An arginine, with its long, positively charged side chain, stood out among the leucines, isoleucines and tyrosines of a largely helical site on the target, a peptide maturation system acyl carrier-related protein from Dorea. The binder was a nanobody, numbered here sequentially along its chain. All structures and binding effects were computed rather than measured, and may be mistaken.

Target sequence: MEIEKKLEDIFRYVGIDFGVNEKLRGENLLGIKIGLKARDLLIIYLKIEKMFKIKIPEKAIVNGEFNTYWSILNIIKNEKGIK

Starting nanobody: QVQLQESGGGLVAAGGSLRLSCAASGNISFPKLTGWYRQAPGKERELVASIALYVWKSYADSVKGRFTISRDNAKNTVYLAMASLKPEDTAVYYCAAYDPKEGSLDELGLLELTYWGQGTQVTVSS

The predicted pose of the binder on its target:
């Protein structure tokens, strides 16, 4: 399954291309280096739930786990039962 | 239908603090994205702060470190705590929200905000 490719497509929708600078995958999405806004994170969140047919746990949001490419990828894999 | 009502505005001296409230009435579902906008006389309306899913927050550069947006889900209320106020913060402050039931997901933009409050005046004296 190409979860990473689909997730990268969602980020391109909000204007982020990790192929240009792969180090951005570890950066905080709301931080200065990426500069996404709260609205952009909501768009990403909604598109992920629709595309992968999952429900992102509220605990992941509250605990700050929805904040980098890597951490979001882990959420998706966990909800789909992929190691 | 969601109705938004701002409160907490007023006159305050420079360096002072205010807390604005935006309460939702009508349906119990609060919109997933809420923002505070302001408009000073002769200027365009600008985004001051926004909050999504009560945790993701964004601020205009001019207010970072001085303003804090927060949400109380139990009260269906969003707050803007304003500290270290400056005369430049004088404006009418509007609460606005996006509700997926009323708006388009595919083309989410600031122009797709579904609800606006009537505004509350904040005046900061020098």
């Amino acid at each position: 399954m190409e979860i990473e490719k689909k997730l990268e497509d969602i980020f391109r929708y909000v204007g982020i291309d990790f192929g240009v600078n792969e180090k951005l995958r570890g950066e905080n999405l709301l931080g200065i280096k990426i500069g996404l806004k709260a609205r952009d994170l909501l768009i990403i969140y909604l598109k992920i739930e629709k595309m992968f047919k999952i429900k992102i746990p509220e605990k992941a949001i509250v605990n700050g786990e929805f904040n980098t490419y890597w951490s979001i990828l882990n959420i998706i894999k966990n909800e789909k039962g992929i190691k | 239908q969601v109705q938004l009502q701002e409160s907490g505005g007023g006159l305050v001296a420079a360096g002072g603090s205010l807390r604005l409230s935006c309460a939702a009435s009508g349906n119990i579902s609060f919109p997933k994205l809420t923002g505070w906008y302001r408009q000073a006389p002769g200027k365009e309306r600008e985004l001051v702060a926004s909050i999504a899913l009560y945790v993701w927050k964004s601020y205009a550069d001019s207010v970072k470190g001085r303003f804090t947006i927060s949400r109380d889900n139990a009260k269906n209320t969003v707050y803007l705590a304003m500290a270290s106020l400056k005369p430049e913060d004088t404006a009418v402050y509007y609460c606005a929200a996006y509700d997926p039931k009323e708006g388009s997901l595919d083309e989410l933009g600031l122009l797709e905000l579904t609800y606006w409050g009537q505004g509350t005046q904040v005046t900061v004296s020098s």

At the outset, the nanobody's CDR1 lay against target R39 (that arginine) and L42. CDR2 covered a mostly hydrophobic surface around target A38, L42, Y45 and I61, while CDR3 made a backbone hydrogen bond to R39. Each mutant of the nanobody was compared with the parent sequence, meaning the best design up to that point.

The first mutation was S58→L in CDR2, where the serine had rested on target K37 and hydrogen-bonded to the backbone of A38. It was predicted to destabilize the complex severely, and no reliable binding arrangement emerged. Leucine is bulkier and lacks a hydroxyl, so the lost hydrogen bond was a likely cause.

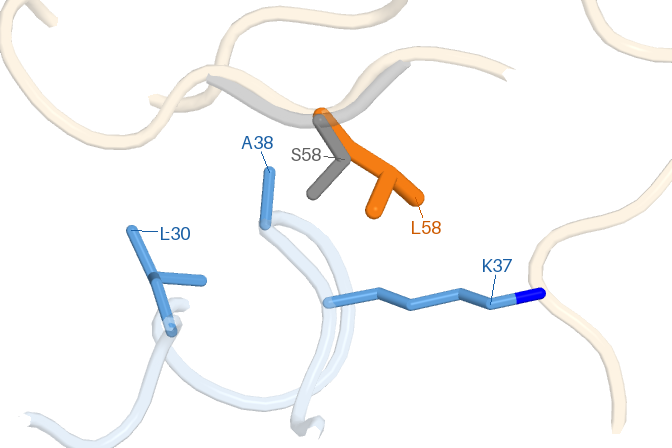
S58→L near target L30, K37 and A38, overlaid on the parent's pose, with the old side chain gray, the new one orange and target residues blue. Each close-up shows one of several predicted models, with close polar atoms joined by dashes; the text counts only contacts that most of the models share.

P100→R, L105→D, L108→I and G109→D were combined in CDR3. L108 had supplied the backbone hydrogen bond to target R39, G109 had grazed that arginine, and the other two had lacked stable contacts. Predicted affinity increased, and this mutant became the parent sequence. I108 now packed against target K47, while binder L111 bonded to R39 and lay on L42 and I43. The loop seemed to have settled differently, though no single mutation could be credited.

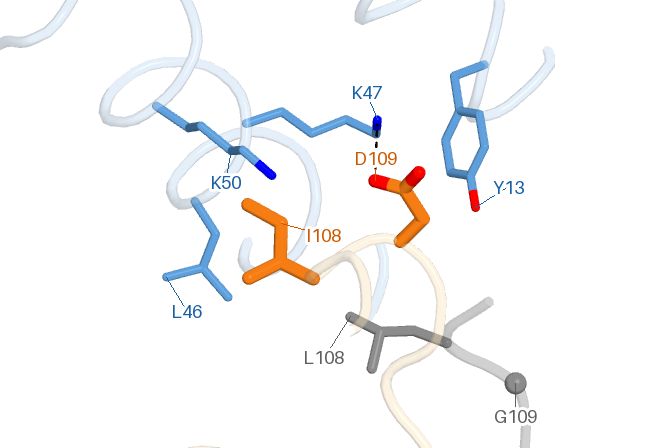
L108→I and G109→D with target Y13, L46, K47 and K50, the old binder overlaid on the new pose.

The next mutant carried A52→V, W56→S and S58→L in CDR2, with D109→E in CDR3. A52 had touched target A38 and L42, and W56 had spanned A38, L41, L42, Y45, I61 and F66. S58 had held its bond to A38, whereas D109 had no steady partner. The result was far inferior by the score and could not be placed confidently on the target. S58→L had been enough for this before, and removing the tryptophan's ring probably added to the damage.

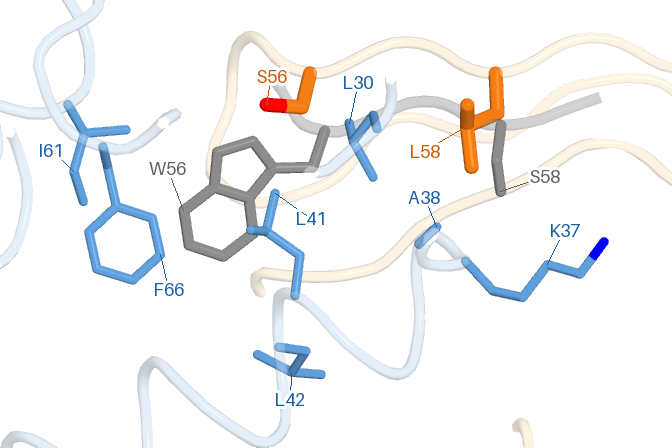
W56→S and S58→L among target K37, A38, L41, L42, I61 and F66.

D109→Y and L111→D altered the unengaged aspartate and the leucine that met target R39, L42 and I43. A weaker binder was expected. Y109 found no lasting contact, D111 formed a salt bridge with R39, and binder L110 moved onto I43. The charge pair apparently did not repay the leucine's lost packing and backbone bond.

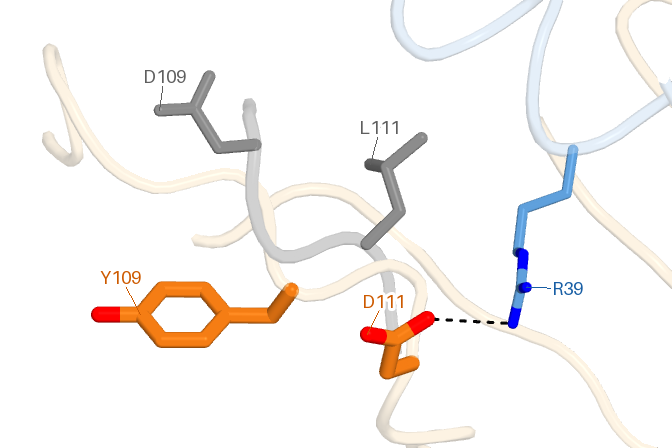
L111→D and D109→Y with target R39, the old binder overlaid on the new pose.

W56→F and L111→I were conservative exchanges at the tryptophan on the hydrophobic patch and the leucine beside target R39. Together they were predicted to be harmful. F56 reached target L30 but gave up L42 and Y45, and binder Y54 lost its hydrogen bond to target E58. I111 packed on R39, L42, I43 and L46 without the backbone bond. The smaller ring may have been responsible, but the two effects were not separated.

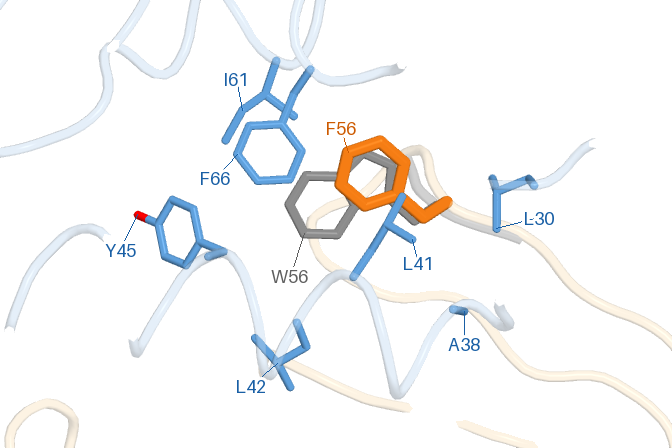
W56→F among target L30, A38, L41, L42, Y45, I61 and F66.

K32→Y replaced a CDR1 lysine lying on target L42, and W56→P replaced the tryptophan spanning the patch. Predicted affinity fell sharply, leaving no dependable pose. Proline offers little surface and constrains the backbone, which made it the likelier cause.

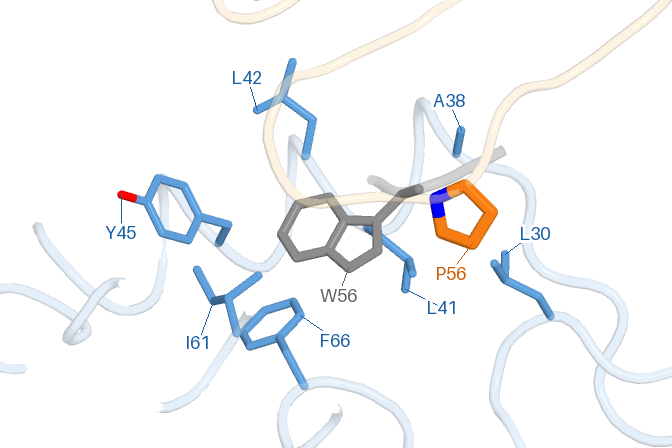
W56→P among target L30, A38, L41, L42, Y45, I61 and F66.

L33→W enlarged a CDR1 residue packed against target R39, while R100→H changed a CDR3 residue with no regular contact. The pair was inferior by the score. W33 still lay on R39 and H100 brushed target L46, but binder L111 lost both its bond to R39 and its contact with I43. The large ring may have crowded CDR3 away from the arginine.

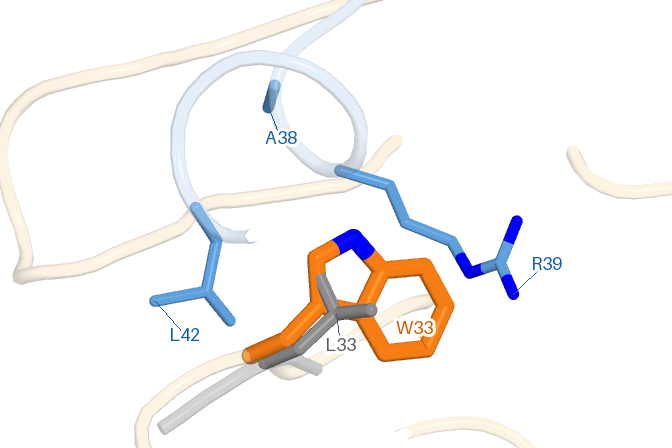
L33→W beside target A38, R39 and L42.

S58→L was then joined by I108→L, D109→R and L111→K. The original residues had respectively bonded to target A38, packed on K47, stayed free, and engaged R39, L42 and I43. This mutant was expected to be a much weaker binder, and its position on the target was unresolved. Besides the missing serine, new positive charges near target R39 and K47 could have been repulsive.

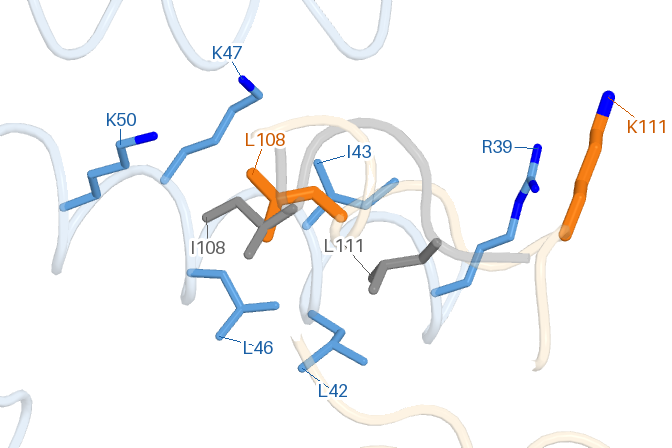
I108→L and L111→K with target R39, L42, I43, L46, K47 and K50.

A52→G removed the methyl group touching target A38 and L42, and L111→E put an acid in place of the leucine on R39, L42 and I43. The combination was predicted to destabilize the complex greatly. G52 only skimmed A38 and E111 only skimmed R39, although binder L110 picked up I43. As with aspartate, a charge at position 111 seemed a poor substitute for hydrophobic packing.

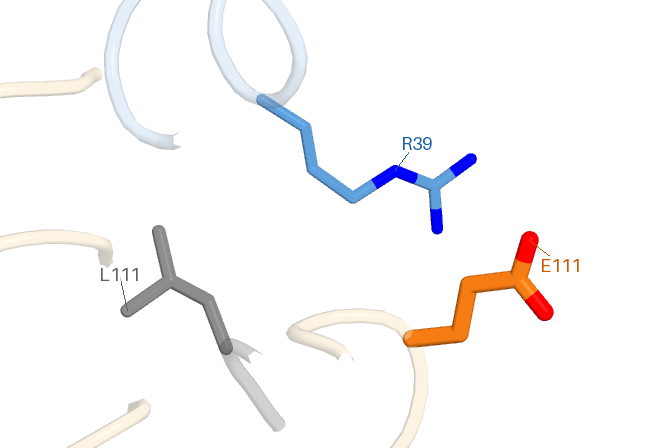
L111→E with target R39, the old binder overlaid on the new pose.

Y54→F and S58→F each removed a CDR2 hydroxyl. The tyrosine had bonded to target E58 and packed on V62, and the serine had bonded to target A38. The predicted effect was very harmful, with no credible pose. This resembled the other mutants lacking the serine, although Y54→F could also have contributed.

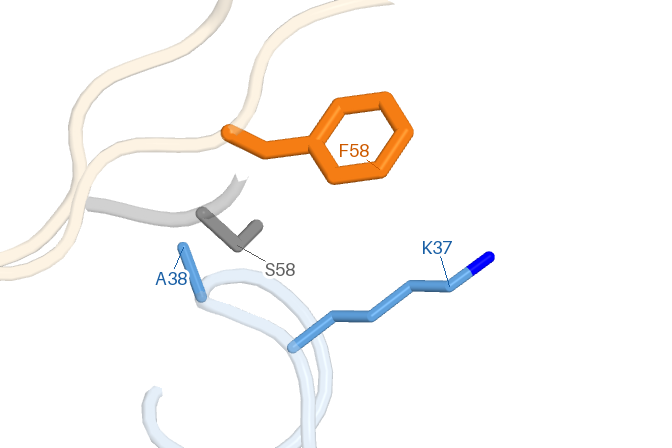
S58→F beside target K37 and A38.

Y54→G stripped away the side chain that met target E58 and V62, while L110→P changed a CDR3 residue without a steady contact. The mutant was superior by the score, and both mutations were carried forward. G54 made no stable contact, but P110 packed on target Y13 and I43. Binder D106 gained a backbone hydrogen bond to target K47, and D109 a salt bridge with R39. Proline may have stiffened the loop in a useful shape; the tyrosine, at least in this pairing, was dispensable.

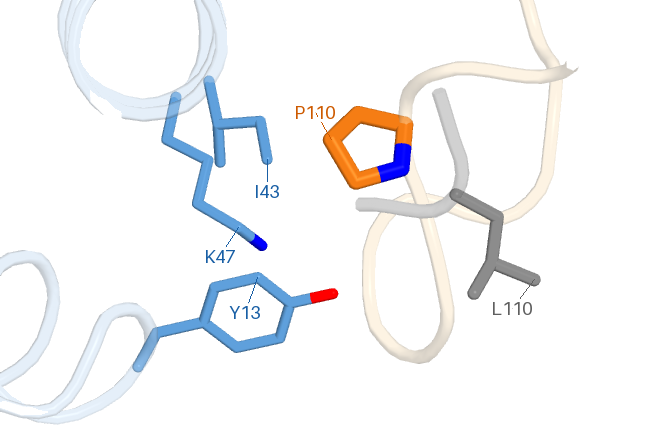
L110→P with target Y13, I43 and K47.

W56→L was tested alone, in a parent whose tryptophan touched target L30 as well as A38, L41, L42, Y45, I61 and F66. Predicted affinity decreased. L56 retained only L41, and binder A52 left target L42, although binder L33 gained A38. Hydrophobicity alone appeared insufficient, since the patch seemed to need the breadth of the indole ring.

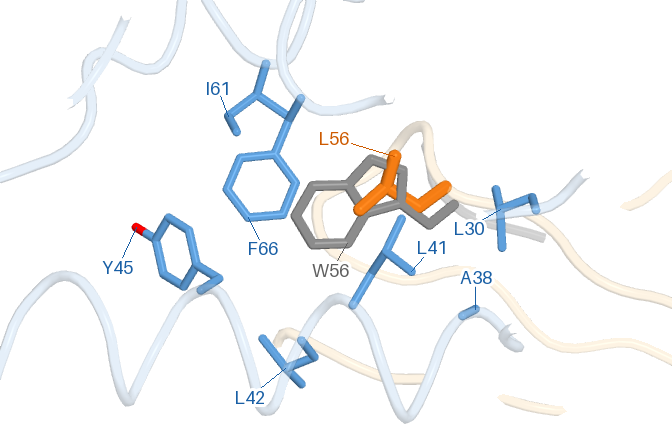
W56→L among target L30, A38, L41, L42, Y45, I61 and F66.

L111→I was also made singly, at a leucine that by then packed on target R39, L42 and I43 without a hydrogen bond. It was predicted to be helpful and entered the parent sequence. I111 kept L42 and I43 and restored the backbone bond to R39. Binder D105 and I108 gained backbone bonds to target K50 and K47 respectively, and I108 also reached L46. The bonds from D106 and D109 were lost, as was the contact of A52 with L42. Isoleucine's branching near the backbone may have seated the loop better, which suggested that W56→F had been the liability in their earlier pairing, albeit in a different parent.

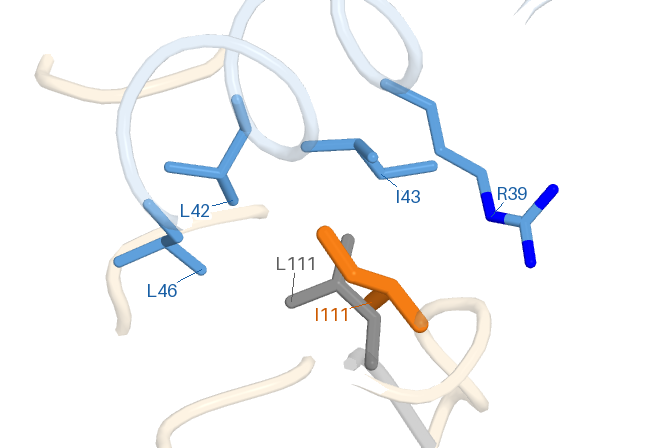
L111→I with target R39, L42, I43 and L46.

W56→L was next paired with K57→T, changing the patch-covering tryptophan and a lysine that lightly touched target L30 and A38. The mutant was expected to bind far more weakly. L56 again held only L41, and T57 remained peripheral. Binder L53 gained target I61, but D105 lost its bond to K50 and I108 let go of K47. The disturbance thus seemed to extend into CDR3, for reasons the contacts did not explain.

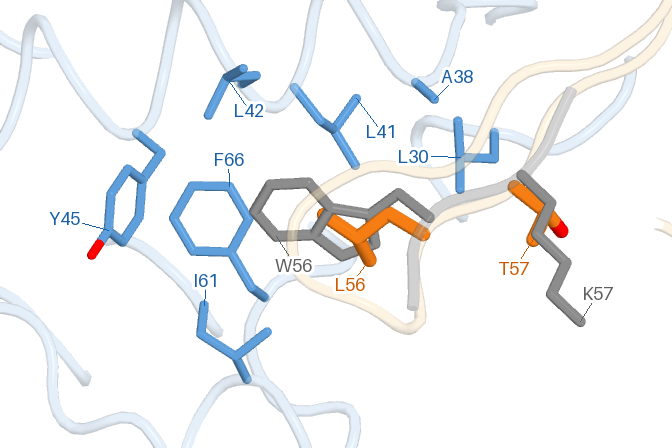
W56→L and K57→T with target L30, A38, L41, L42, Y45, I61 and F66.

L53→Y and Y59→N in CDR2 accompanied G103→F and I108→T in CDR3. L53 had packed on target L42 and Y45, Y59 had grazed K37, G103 had been free, and I108 had lain along L46, K47 and K50. By the score, the mutant was greatly inferior. Y53 hydrogen-bonded to target Y45 and reached E58 and I61 but left L42, while N59 still grazed K37. F103 took over the isoleucine's surface, and T108 shifted to target Y13. Binder E107 and D109 gained bonds to K47 and R39, but K32, A52 and D105 lost their contacts. The many new contacts apparently did not make up for those displaced.

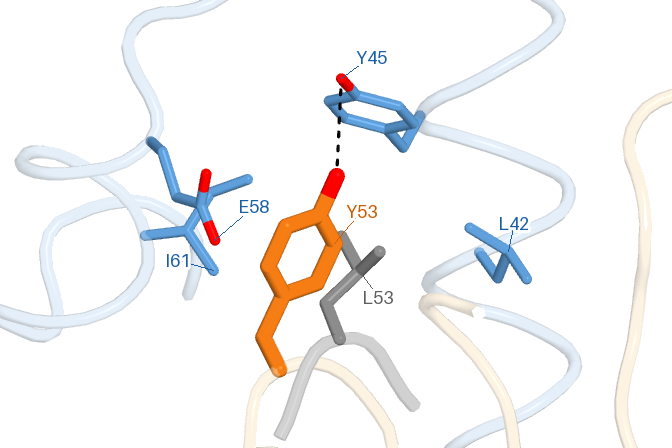
L53→Y with target L42, Y45, E58 and I61.

S58→A removed the hydroxyl bonded to target A38, and I108→F enlarged the residue on L46, K47 and K50. A large destabilization was predicted, and the pose was uncertain. Because alanine is small, the result pointed to the missing hydroxyl rather than bulk alone, though F108 might also have fitted poorly.

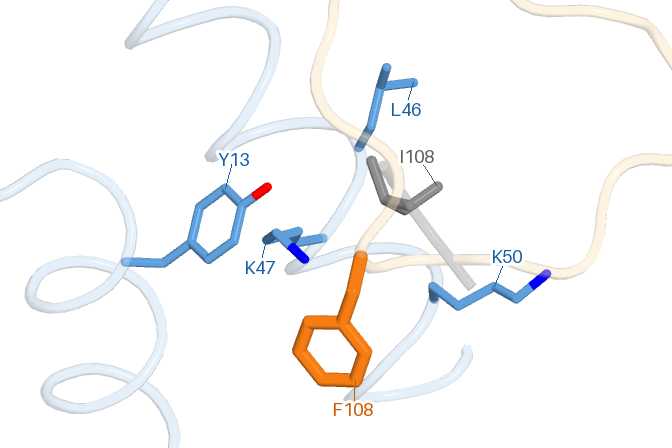
I108→F with target Y13, L46, K47 and K50.

L33→F, A52→P, Y59→S and D109→N changed residues that had packed on target R39 and A38 and brushed K37 and Y13, respectively. Predicted affinity dropped steeply, with no trustworthy arrangement of the complex. A ring beside R39 or a proline in CDR2 could each have been disruptive, but the cause was not isolated.

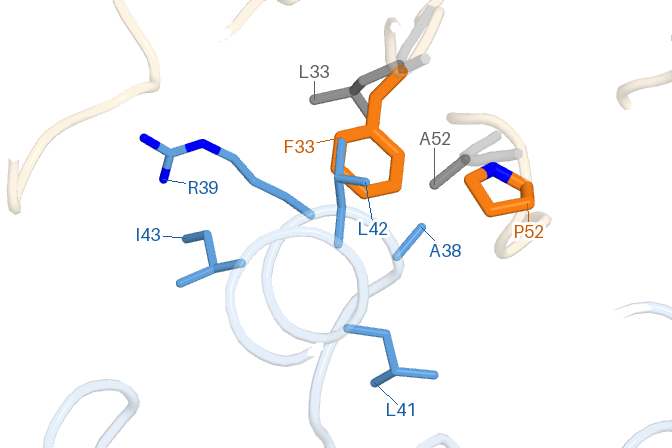
L33→F and A52→P near target A38, R39, L41, L42 and I43, overlaid on the parent's pose.

The best design overall was the parent established by L111→I, carrying Y54→G, P100→R, L105→D, L108→I, G109→D, L110→P and L111→I. Its interface was modelled with confidence, and it was expected to be a much stronger binder than the starting nanobody.

Final nanobody: QVQLQESGGGLVAAGGSLRLSCAASGNISFPKLTGWYRQAPGKERELVASIALGVWKSYADSVKGRFTISRDNAKNTVYLAMASLKPEDTAVYYCAAYDRKEGSDDEIDPIELTYWGQGTQVTVSS

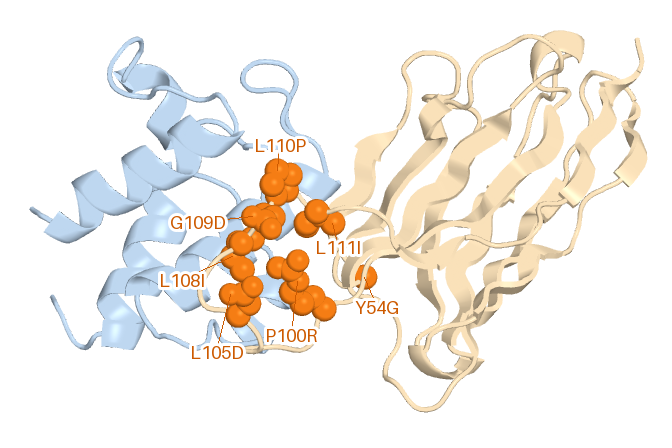
The final complex, with the target pale blue, the binder pale orange and the side chains that differ from the start as orange spheres.

For this target, the predictions favored a broad aromatic residue, binder W56, over the hydrophobic patch of L30, A38, L41, L42, Y45, I61 and F66, and a small hydrogen-bonding residue, binder S58, at the backbone of target A38. Around them, binder K32, L33, A52 and L53 supplied non-aromatic packing against target A38, R39, L42 and Y45. In CDR3 the predictions favored compact hydrophobic side chains: I108 on target L46, K47 and K50, P110 on Y13, and I111 on L42 and I43. Backbone hydrogen bonds from binder D105, I108 and I111 engaged the basic target residues K50, K47 and R39.

The changes to avoid, by the same predictions, were shrinking W56 and replacing S58. Mutants with a charge at binder position 111, a ring at 33 or a substitute for A52 also fared poorly, though always alongside other mutations. Target R39 seemed better served by a backbone hydrogen bond with hydrophobic packing beside it than by a salt bridge gained at the expense of that packing.